Swapping residues in a nanobody against a viral Rep endonuclease domain

The target is the endonuclease domain of the replication-associated protein (Rep) of Mungbean yellow mosaic virus.

Target sequence: AINAKNYFLTYPRCPLTKEDVLEQLLALSTPVNKKFIRVCRELHEDGEPHLHVLLQFEGKLQTKNERFFDLVSPTRSTHYHPNIQAAKSASDVKSYMDKDGDVLDHGSF

Starting nanobody, numbered sequentially along the chain: QLQLVESGGGLVQAGGSMRLSCAASRNIADALVGWHRQAPGKQRELVAKIYRGYTAYADSVKGRFTISRDNTKNTVYLQMNSLKVEDTAVYYCAANEYGDDWEYWGQGTQVTVSS

Here is the predicted structure of the unmutated complex.
């Protein structure tokens, strides 16, 4: 279980667009309001797309459900399960995600 | 080991409305659930799906059909409005918890739209 304000999510081999990812995360009902979301798409060395998300809440969110941040394909029945980490420094993670410039932001950091 | 049972189908006049229900044998709050349909002589097609708060629809039904769920009843609904003759089909509920494809299917319920 994680209890944090800032989450760093990594979806390996995930072909969703940044817009698809943002739409699904915004639709996810959370007990604490979402403050800021950055979605970054990068290609892995094998050519497979990976998605990284910085998800910041207005307060601490506790999650026990390891599938809480799963996303789904818009056209298939596939689930994409992320690696979930608490981010101790949201600004460091946000800066790390800037390196390729392929980002989509929502809300106020 | 998930059972899905559709209900609510029947005969309806064009322009009418109908609500289908998909009752699950256990909690499906974290499952992807989809309504599919198969008209005579055609391939089965996904018409609507729901995953938690996220919904998506086939172009042919956007604005007319609404998928929803009631997790306290383990039930997913399809509200069908402004029905057309071409909506006539057997409608199937399907669910996927962990796969690359739909894992569980109901038996189907017939919807017939008369002109």
């Amino acid at each position: 279980a994680i209890n944090a304000k800032n989450y760093f999510l990594t979806y390996p081999r995930c072909p969703l667009t940044k817009e698809d990812v943002l739409e699904q995360l915004l639709a996810l009902s959370t007990p604490v309001n979402k403050k800021f979301i950055r979605v970054c798409r990068e290609l892995h060395e094998d050519g497979e797309p990976h998605l990284h998300v910085l998800l910041q809440f207005e307060g601490k969110l506790q999650t026990k459900n390891e599938r809480f941040f799963d996303l789904v394909s818009p056209t298939r029945s596939t689930h994409y399960h992320p690696n979930i980490q608490a981010a101790k420094s949201a600004s460091d993670v946000k800066s790390y995600m800037d390196k390729d410039g392929d980002v989509l932001d929502h809300g106020s950091f | 080991q998930l059972q899905l049972v559709e209900s609510g189908g029947g005969l309806v006049q064009a322009g009418g409305s109908m609500r289908l229900s998909c009752a699950a044998s256990r909690n499906i709050a974290d499952a992807l659930v989809g309504w599919h349909r198969q008209a005579p002589g055609k391939q089965r097609e996904l018409v609507a799906k729901i995953y938690r708060g996220y919904t998506a629809y086939a172009d042919s039904v956007k604005g007319r059909f609404t998928i929803s769920r009631d997790n306290t009843k383990n039930t997913v609904y399809l509200q069908m409005n402004s029905l057309k003759v071409e909506d006539t089909a057997v409608y199937y509920c399907a669910a996927n918890e962990y796969g690359d494809d739909w894992e569980y299917w109901g038996q189907g319920t017939q919807v017939t739209v008369s002109s």

All structures and binding effects described here are computed predictions, and none is an experimental finding.

Step 1. Binder N96, in CDR3, rests against target S77 and hydrogen-bonds to its backbone. How does N96I alter recognition of the target?

Prediction: Recognition worsens, and no reliable bound arrangement emerges. Isoleucine cannot make a side-chain hydrogen bond, which this design may depend on. The starting design remains the parent, the best design so far.

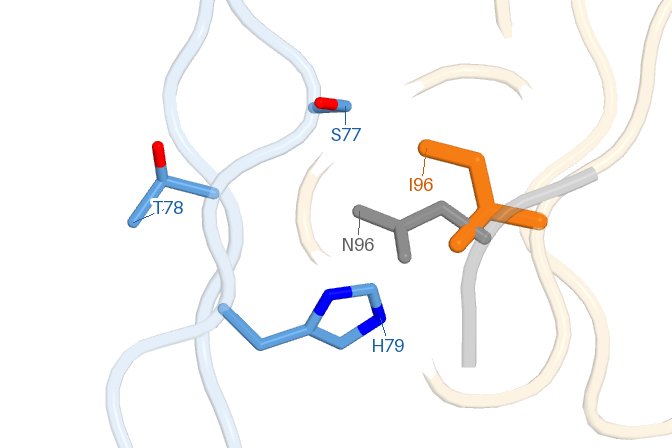
N96I near target S77, T78 and H79, with the old side chain gray, the new one orange and target residues blue. Only one of the repeated predictions is pictured each time, with dashes for its possible hydrogen bonds; some don't hold up in repeat predictions, and the text doesn't count them.

Step 2. Binder K49, in CDR2, hydrogen-bonds to the backbone of target S73 and R76 and lies against P74. Does K49V push predicted affinity up or down?

Prediction: Up. Valine only grazes P74, but binder L32 gains contact with target V72 and H79, and binder A56 with P74. This added packing may outweigh the lost hydrogen bonds. K49V is carried forward.

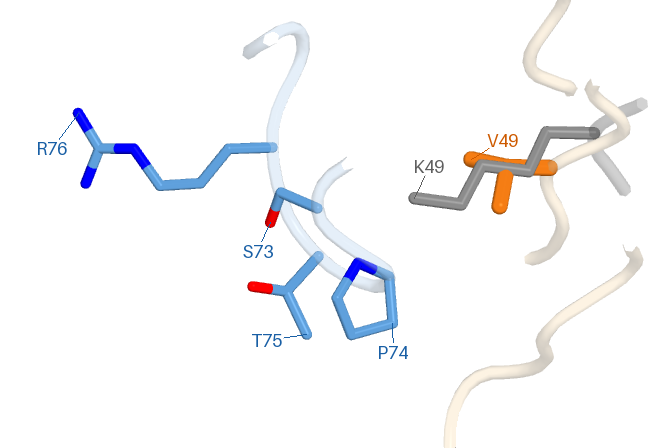
K49V beside target S73, P74, T75 and R76.

Step 3. Binder L32, in CDR1, now touches target V72, S77 and H79. Determine whether modelled binding rises after L32D.

Prediction: No, it falls sharply, and the binder cannot be placed with confidence. In this parent, trading leucine's packing for a partly buried charge is probably costly. The swap is dropped.

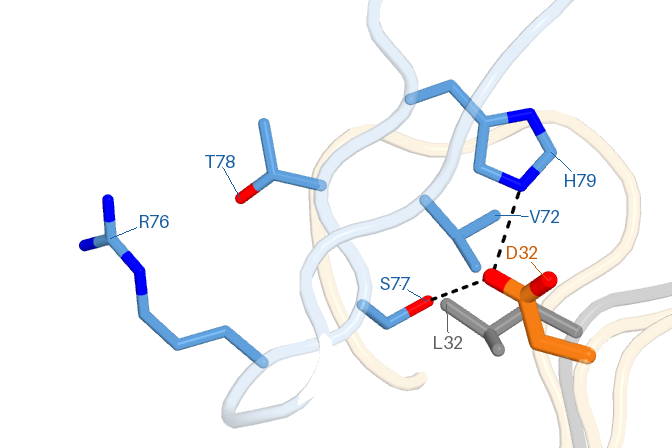
L32D among target V72, R76, S77, T78 and H79.

Step 4. Binder E97, in CDR3, only brushes target H79. Report the expected binding outcome of E97D relative to the parent.

Prediction: Likely a slight improvement. The shorter acid has no lasting target contact. Binder Y98 gains contact with H79 as L32 loses it, and binder D100 loses its backbone hydrogen bond to target S77. Any benefit seems indirect, perhaps through loop shape. E97D is kept.

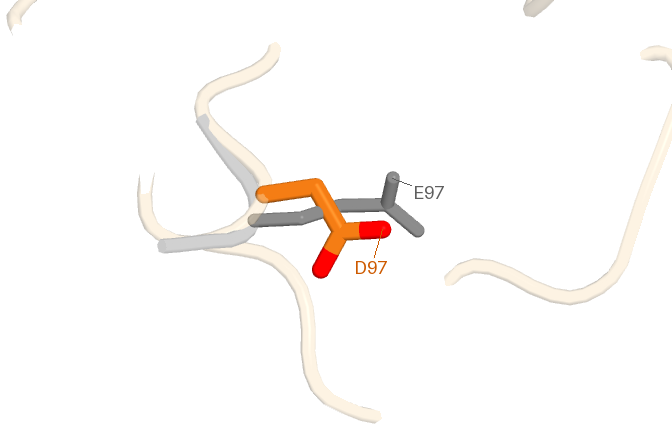
E97D, with no target residue near enough to draw.

Step 5. Binder A56, in CDR2, sits against target P74. Claim: the A56I variant and the parent are predicted to bind about equally. True or false?

Prediction: False; the variant binds worse. Isoleucine still meets P74, now joined by binder V49 and framework residue L46, which leaves target T75. Binder N96 loses its packing against target S77. The extra bulk may shift the binder along this loop. Alanine stays.

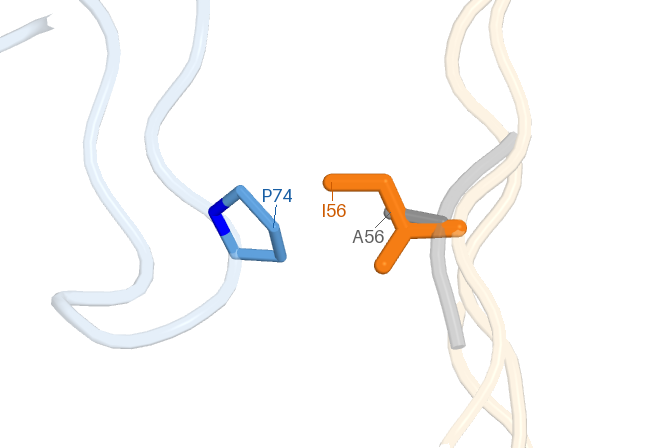
A56I next to target P74.

Step 6. With D97 in the parent, binder L32 contacts target V72 and S77. How does L32D affect recognition here?

Prediction: Recognition worsens greatly, leaving no dependable model of the complex. Shortening residue 97 apparently does not make this site suitable for a charge. The parent is unchanged.

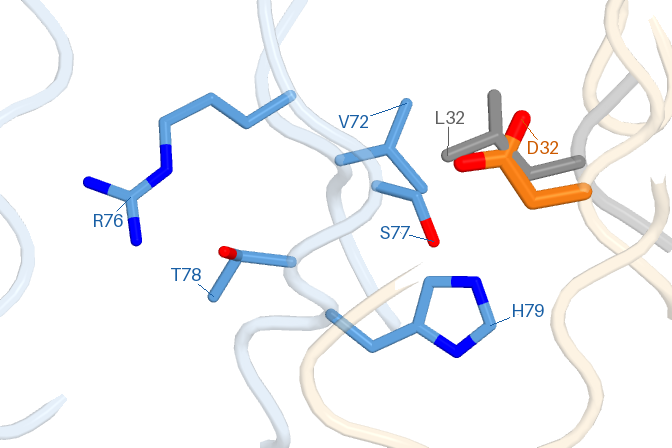
L32D with target V72, R76, S77, T78 and H79.

Step 7. Binder N96 still touches target S77 and bonds to its backbone. Would you expect N96T to move affinity up or down?

Prediction: Far down, and the binder's position becomes uncertain. Threonine is polar but shorter, and may not reach the backbone that asparagine holds in this parent. The swap is set aside.

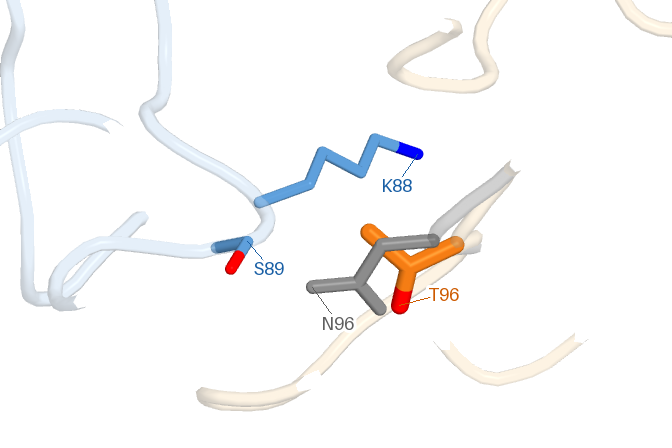
N96T, with the old binder laid onto the new pose and target K88 and S89 drawn.

Step 8. Binder T55, in CDR2, grazes target E23, while binder D101, in CDR3, grazes target S77. Determine whether computed binding rises after T55K and D101N together.

Prediction: No, it falls slightly. K55 hardly reaches E23 despite their opposite charges, and N101 only skims target R76 and S77. Packing shifts elsewhere: binder Y98 gains target D70, while binder L32 and A56 lose V72 and P74, respectively. The cost cannot be assigned to either swap, and neither is kept.

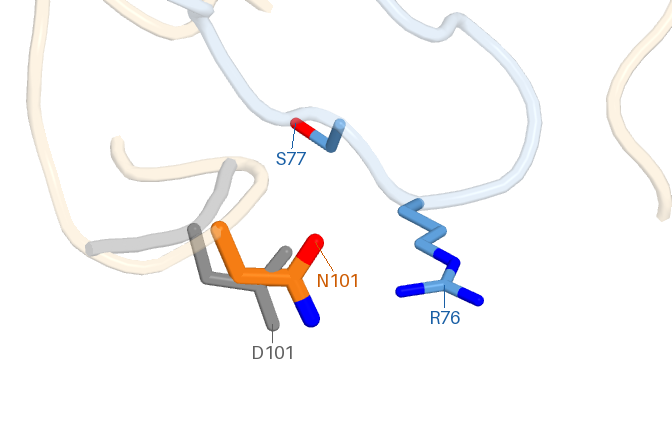
D101N near target R76 and S77.

Step 9. Binder L32 lies against target V72 and S77, and binder V49 lightly touches target P74. Report the expected binding outcome of L32D plus V49K.

Prediction: Likely improved over the parent. K49 recovers its bonds to the backbone of target S73 and R76 and its packing against P74. D32 makes only glancing contact with target V72, R76, S77 and H79. Binder Y51, R52 and Y54 gain contacts with target D70, F68 and P74, respectively.

L32D alone fares very poorly in this same parent, and valine beats lysine in step 2, when residue 32 is leucine. The positions therefore seem coupled, with lysine perhaps anchoring the target loop and offsetting aspartate's charge. Both swaps are carried forward.

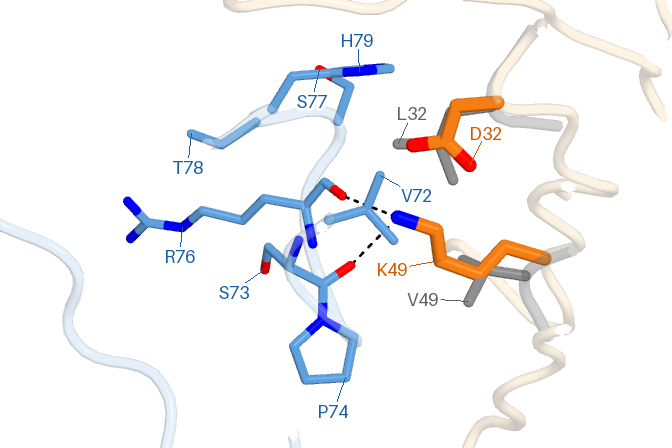
L32D and V49K with target V72, S73, P74, R76, S77 and H79.

Step 10. Binder D32 lightly touches target V72, R76, S77 and H79, and binder Y54, in CDR2, covers target E23, Q24, V72 and P74. Claim: D32F with Y54H leaves predicted binding about the same. True or false?

Prediction: False; the variant binds far worse, with no trustworthy placement. Phenylalanine may crowd the target loop, or histidine may cover too little surface, but this step cannot separate the two. Both are discarded.

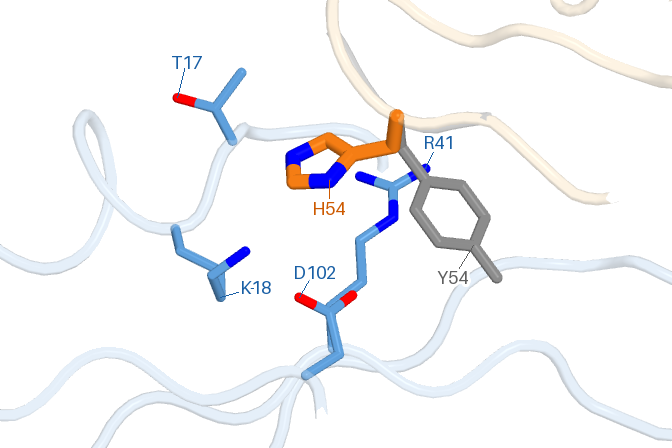
Y54H, with the old binder laid onto the new pose and target T17, K18, R41 and D102 drawn.

Step 11. Binder N96 retains its packing and hydrogen bond at target S77. How does N96I alter recognition in the present parent?

Prediction: Recognition is about unchanged. I96 rests against target S77 and H79, and binder D32 gains a hydrogen bond to H79, while binder Y51 and R52 lose some contacts. The D32 bond, unavailable in step 1, may compensate for the one asparagine supplied. The parent stands.

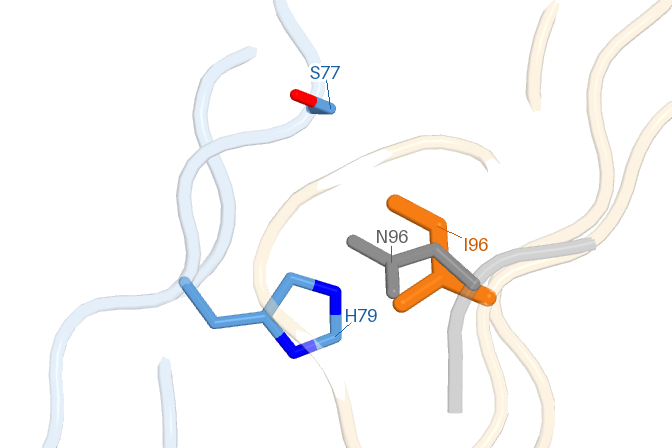
N96I beside target S77 and H79.

Step 12. Binder Y51, in CDR2, lies against target D70, V72 and H79. In your view, does Y51F push modelled affinity up or down?

Prediction: Slightly up. Phenylalanine keeps the same partners, suggesting that the hydroxyl is dispensable. Binder Y98 regains H79, while binder D100 and D101 lose backbone bonds to target S77. These contacts do not clearly explain the small gain. Y51F joins the parent.

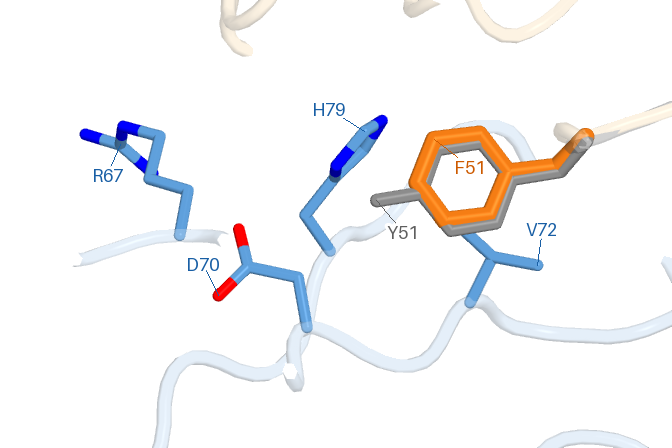
Y51F among target R67, D70, V72 and H79.

Step 13. Binder A56 still meets target P74. Determine whether predicted binding rises after A56M.

Prediction: No, it falls. Methionine touches P74, but binder K49 and Y54 lose their packing there, although binder D32 and F51 gain contacts elsewhere. As with isoleucine, a larger side chain seems to disturb the fit around the proline. Alanine is retained.

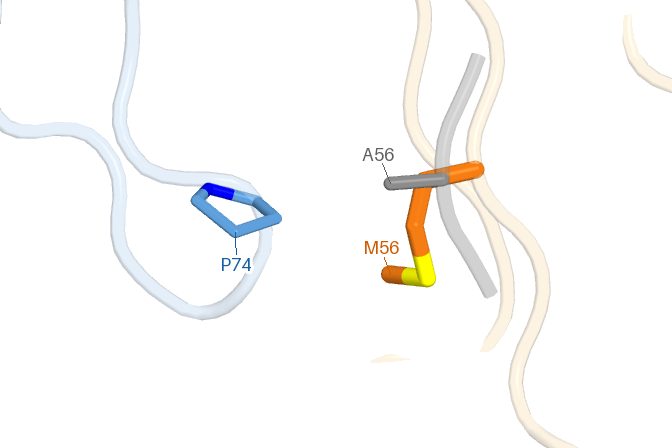
A56M next to target P74.

Step 14. Binder Y98, in CDR3, leans on target R67 and H79. Report the expected binding outcome of Y98L.

Prediction: Likely comparable to the parent. Leucine keeps R67, and binder D32 picks up packing and a hydrogen bond at H79, while binder R52 and N96 lose some contacts. Nonpolar bulk against arginine's long side chain may be enough here. The parent keeps tyrosine.

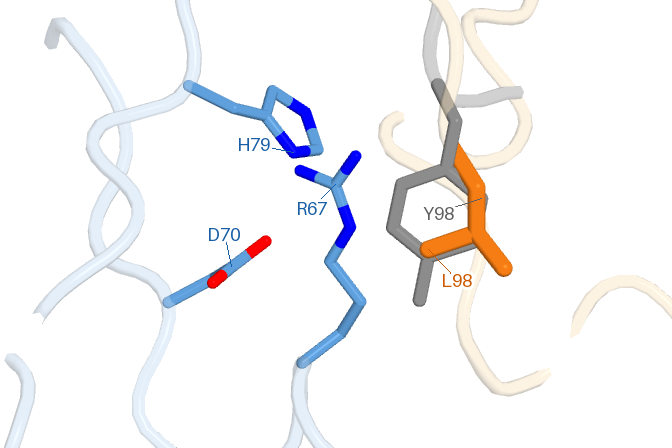
Y98L near target R67, D70 and H79.

Step 15. Binder Y54 spans target E23, Q24, V72 and P74. Binder W102, in CDR3, touches target S77 and bonds to it through its own backbone. Claim: Y54K with W102H leaves computed binding about equal. True or false?

Prediction: False; the variant binds far worse, and its contacts cannot be reliably assigned. Losing broad aromatic surfaces is a plausible cause, though either swap could be responsible. Neither is adopted.

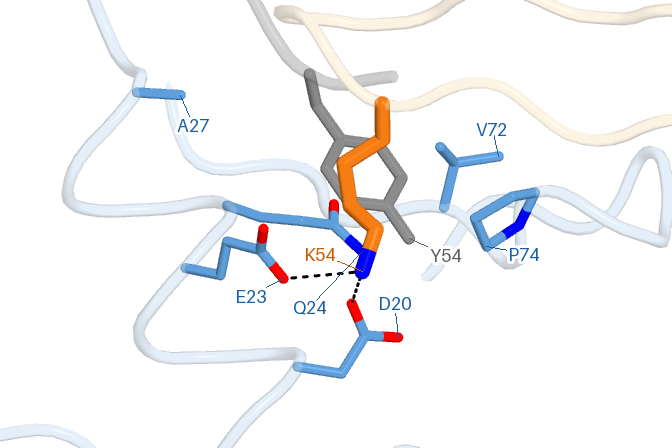
Y54K with target D20, E23, Q24, A27, V72 and P74.

Step 16. Binder N96 touches target S77 and bonds to its backbone, now in a parent with D32, K49 and F51. How does N96T alter recognition?

Prediction: Recognition improves. T96 only brushes target S77 and H79, but binder D32 gains packing and a hydrogen bond at H79 as binder F51 and Y98 release it. Binder D100 regains its backbone bond to S77. Threonine may let D32 engage the histidine, an option missing in step 7. N96T is kept.

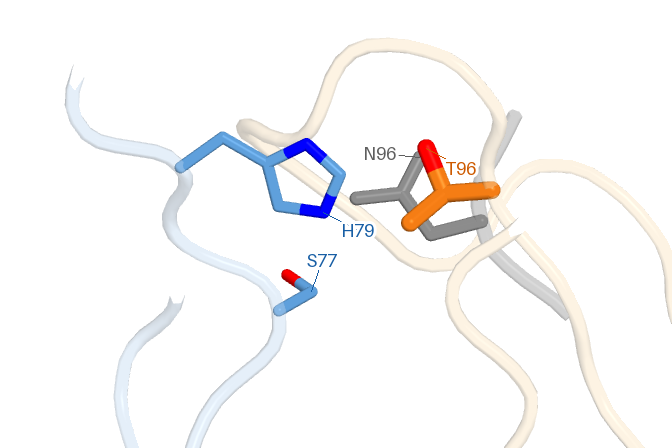
N96T beside target S77 and H79.

Step 17. Binder D32 now rests against target H79 and hydrogen-bonds to it. Does D32F send expected affinity up or down?

Prediction: Far down, with no convincing bound arrangement. Phenylalanine removes both the hydrogen-bond acceptor and the charge, and its rigid ring may not fit where leucine once did. Aspartate stays.

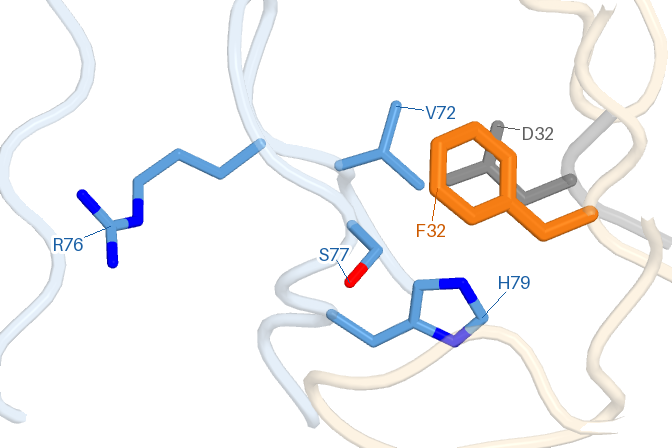
D32F among target V72, R76, S77 and H79.

The best design comes from step 16 and carries L32D, Y51F, N96T and E97D, with K49 restored. It is predicted to bind far better than the start, through a confidently modelled interface.

Final sequence: QLQLVESGGGLVQAGGSMRLSCAASRNIADADVGWHRQAPGKQRELVAKIFRGYTAYADSVKGRFTISRDNTKNTVYLQMNSLKVEDTAVYYCAATDYGDDWEYWGQGTQVTVSS

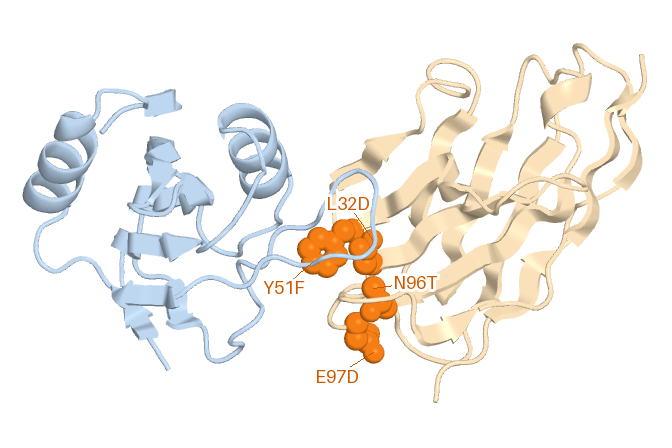
The final complex, with the target pale blue, the binder pale orange and side chains that differ from the start as orange spheres.

The predictions favor a binder that grips the target loop from R67 to H79. Aspartate at binder position 32 bonds to target H79, paired with lysine at 49, which bonds to the backbone of S73 and R76. An aromatic ring at binder 51 covers target V72 and needs no hydroxyl, while binder Y54 bridges V72 and the helix bearing E23 and Q24. Binder R52, never varied, holds the backbone of target F68, and binder residues 100 to 102 gather around target S77.

Elsewhere in the binder, the predictions favor small alanine at 56, either tyrosine or leucine at 98, and, slightly, aspartate at 97. Position 96 depends on its surroundings: asparagine is preferred in the parents with L32, and threonine once D32, K49 and F51 are in place. The changes to avoid are D32 alongside V49, phenylalanine at 32, extra bulk at 56, and replacing Y54 and W102 together with lysine and histidine.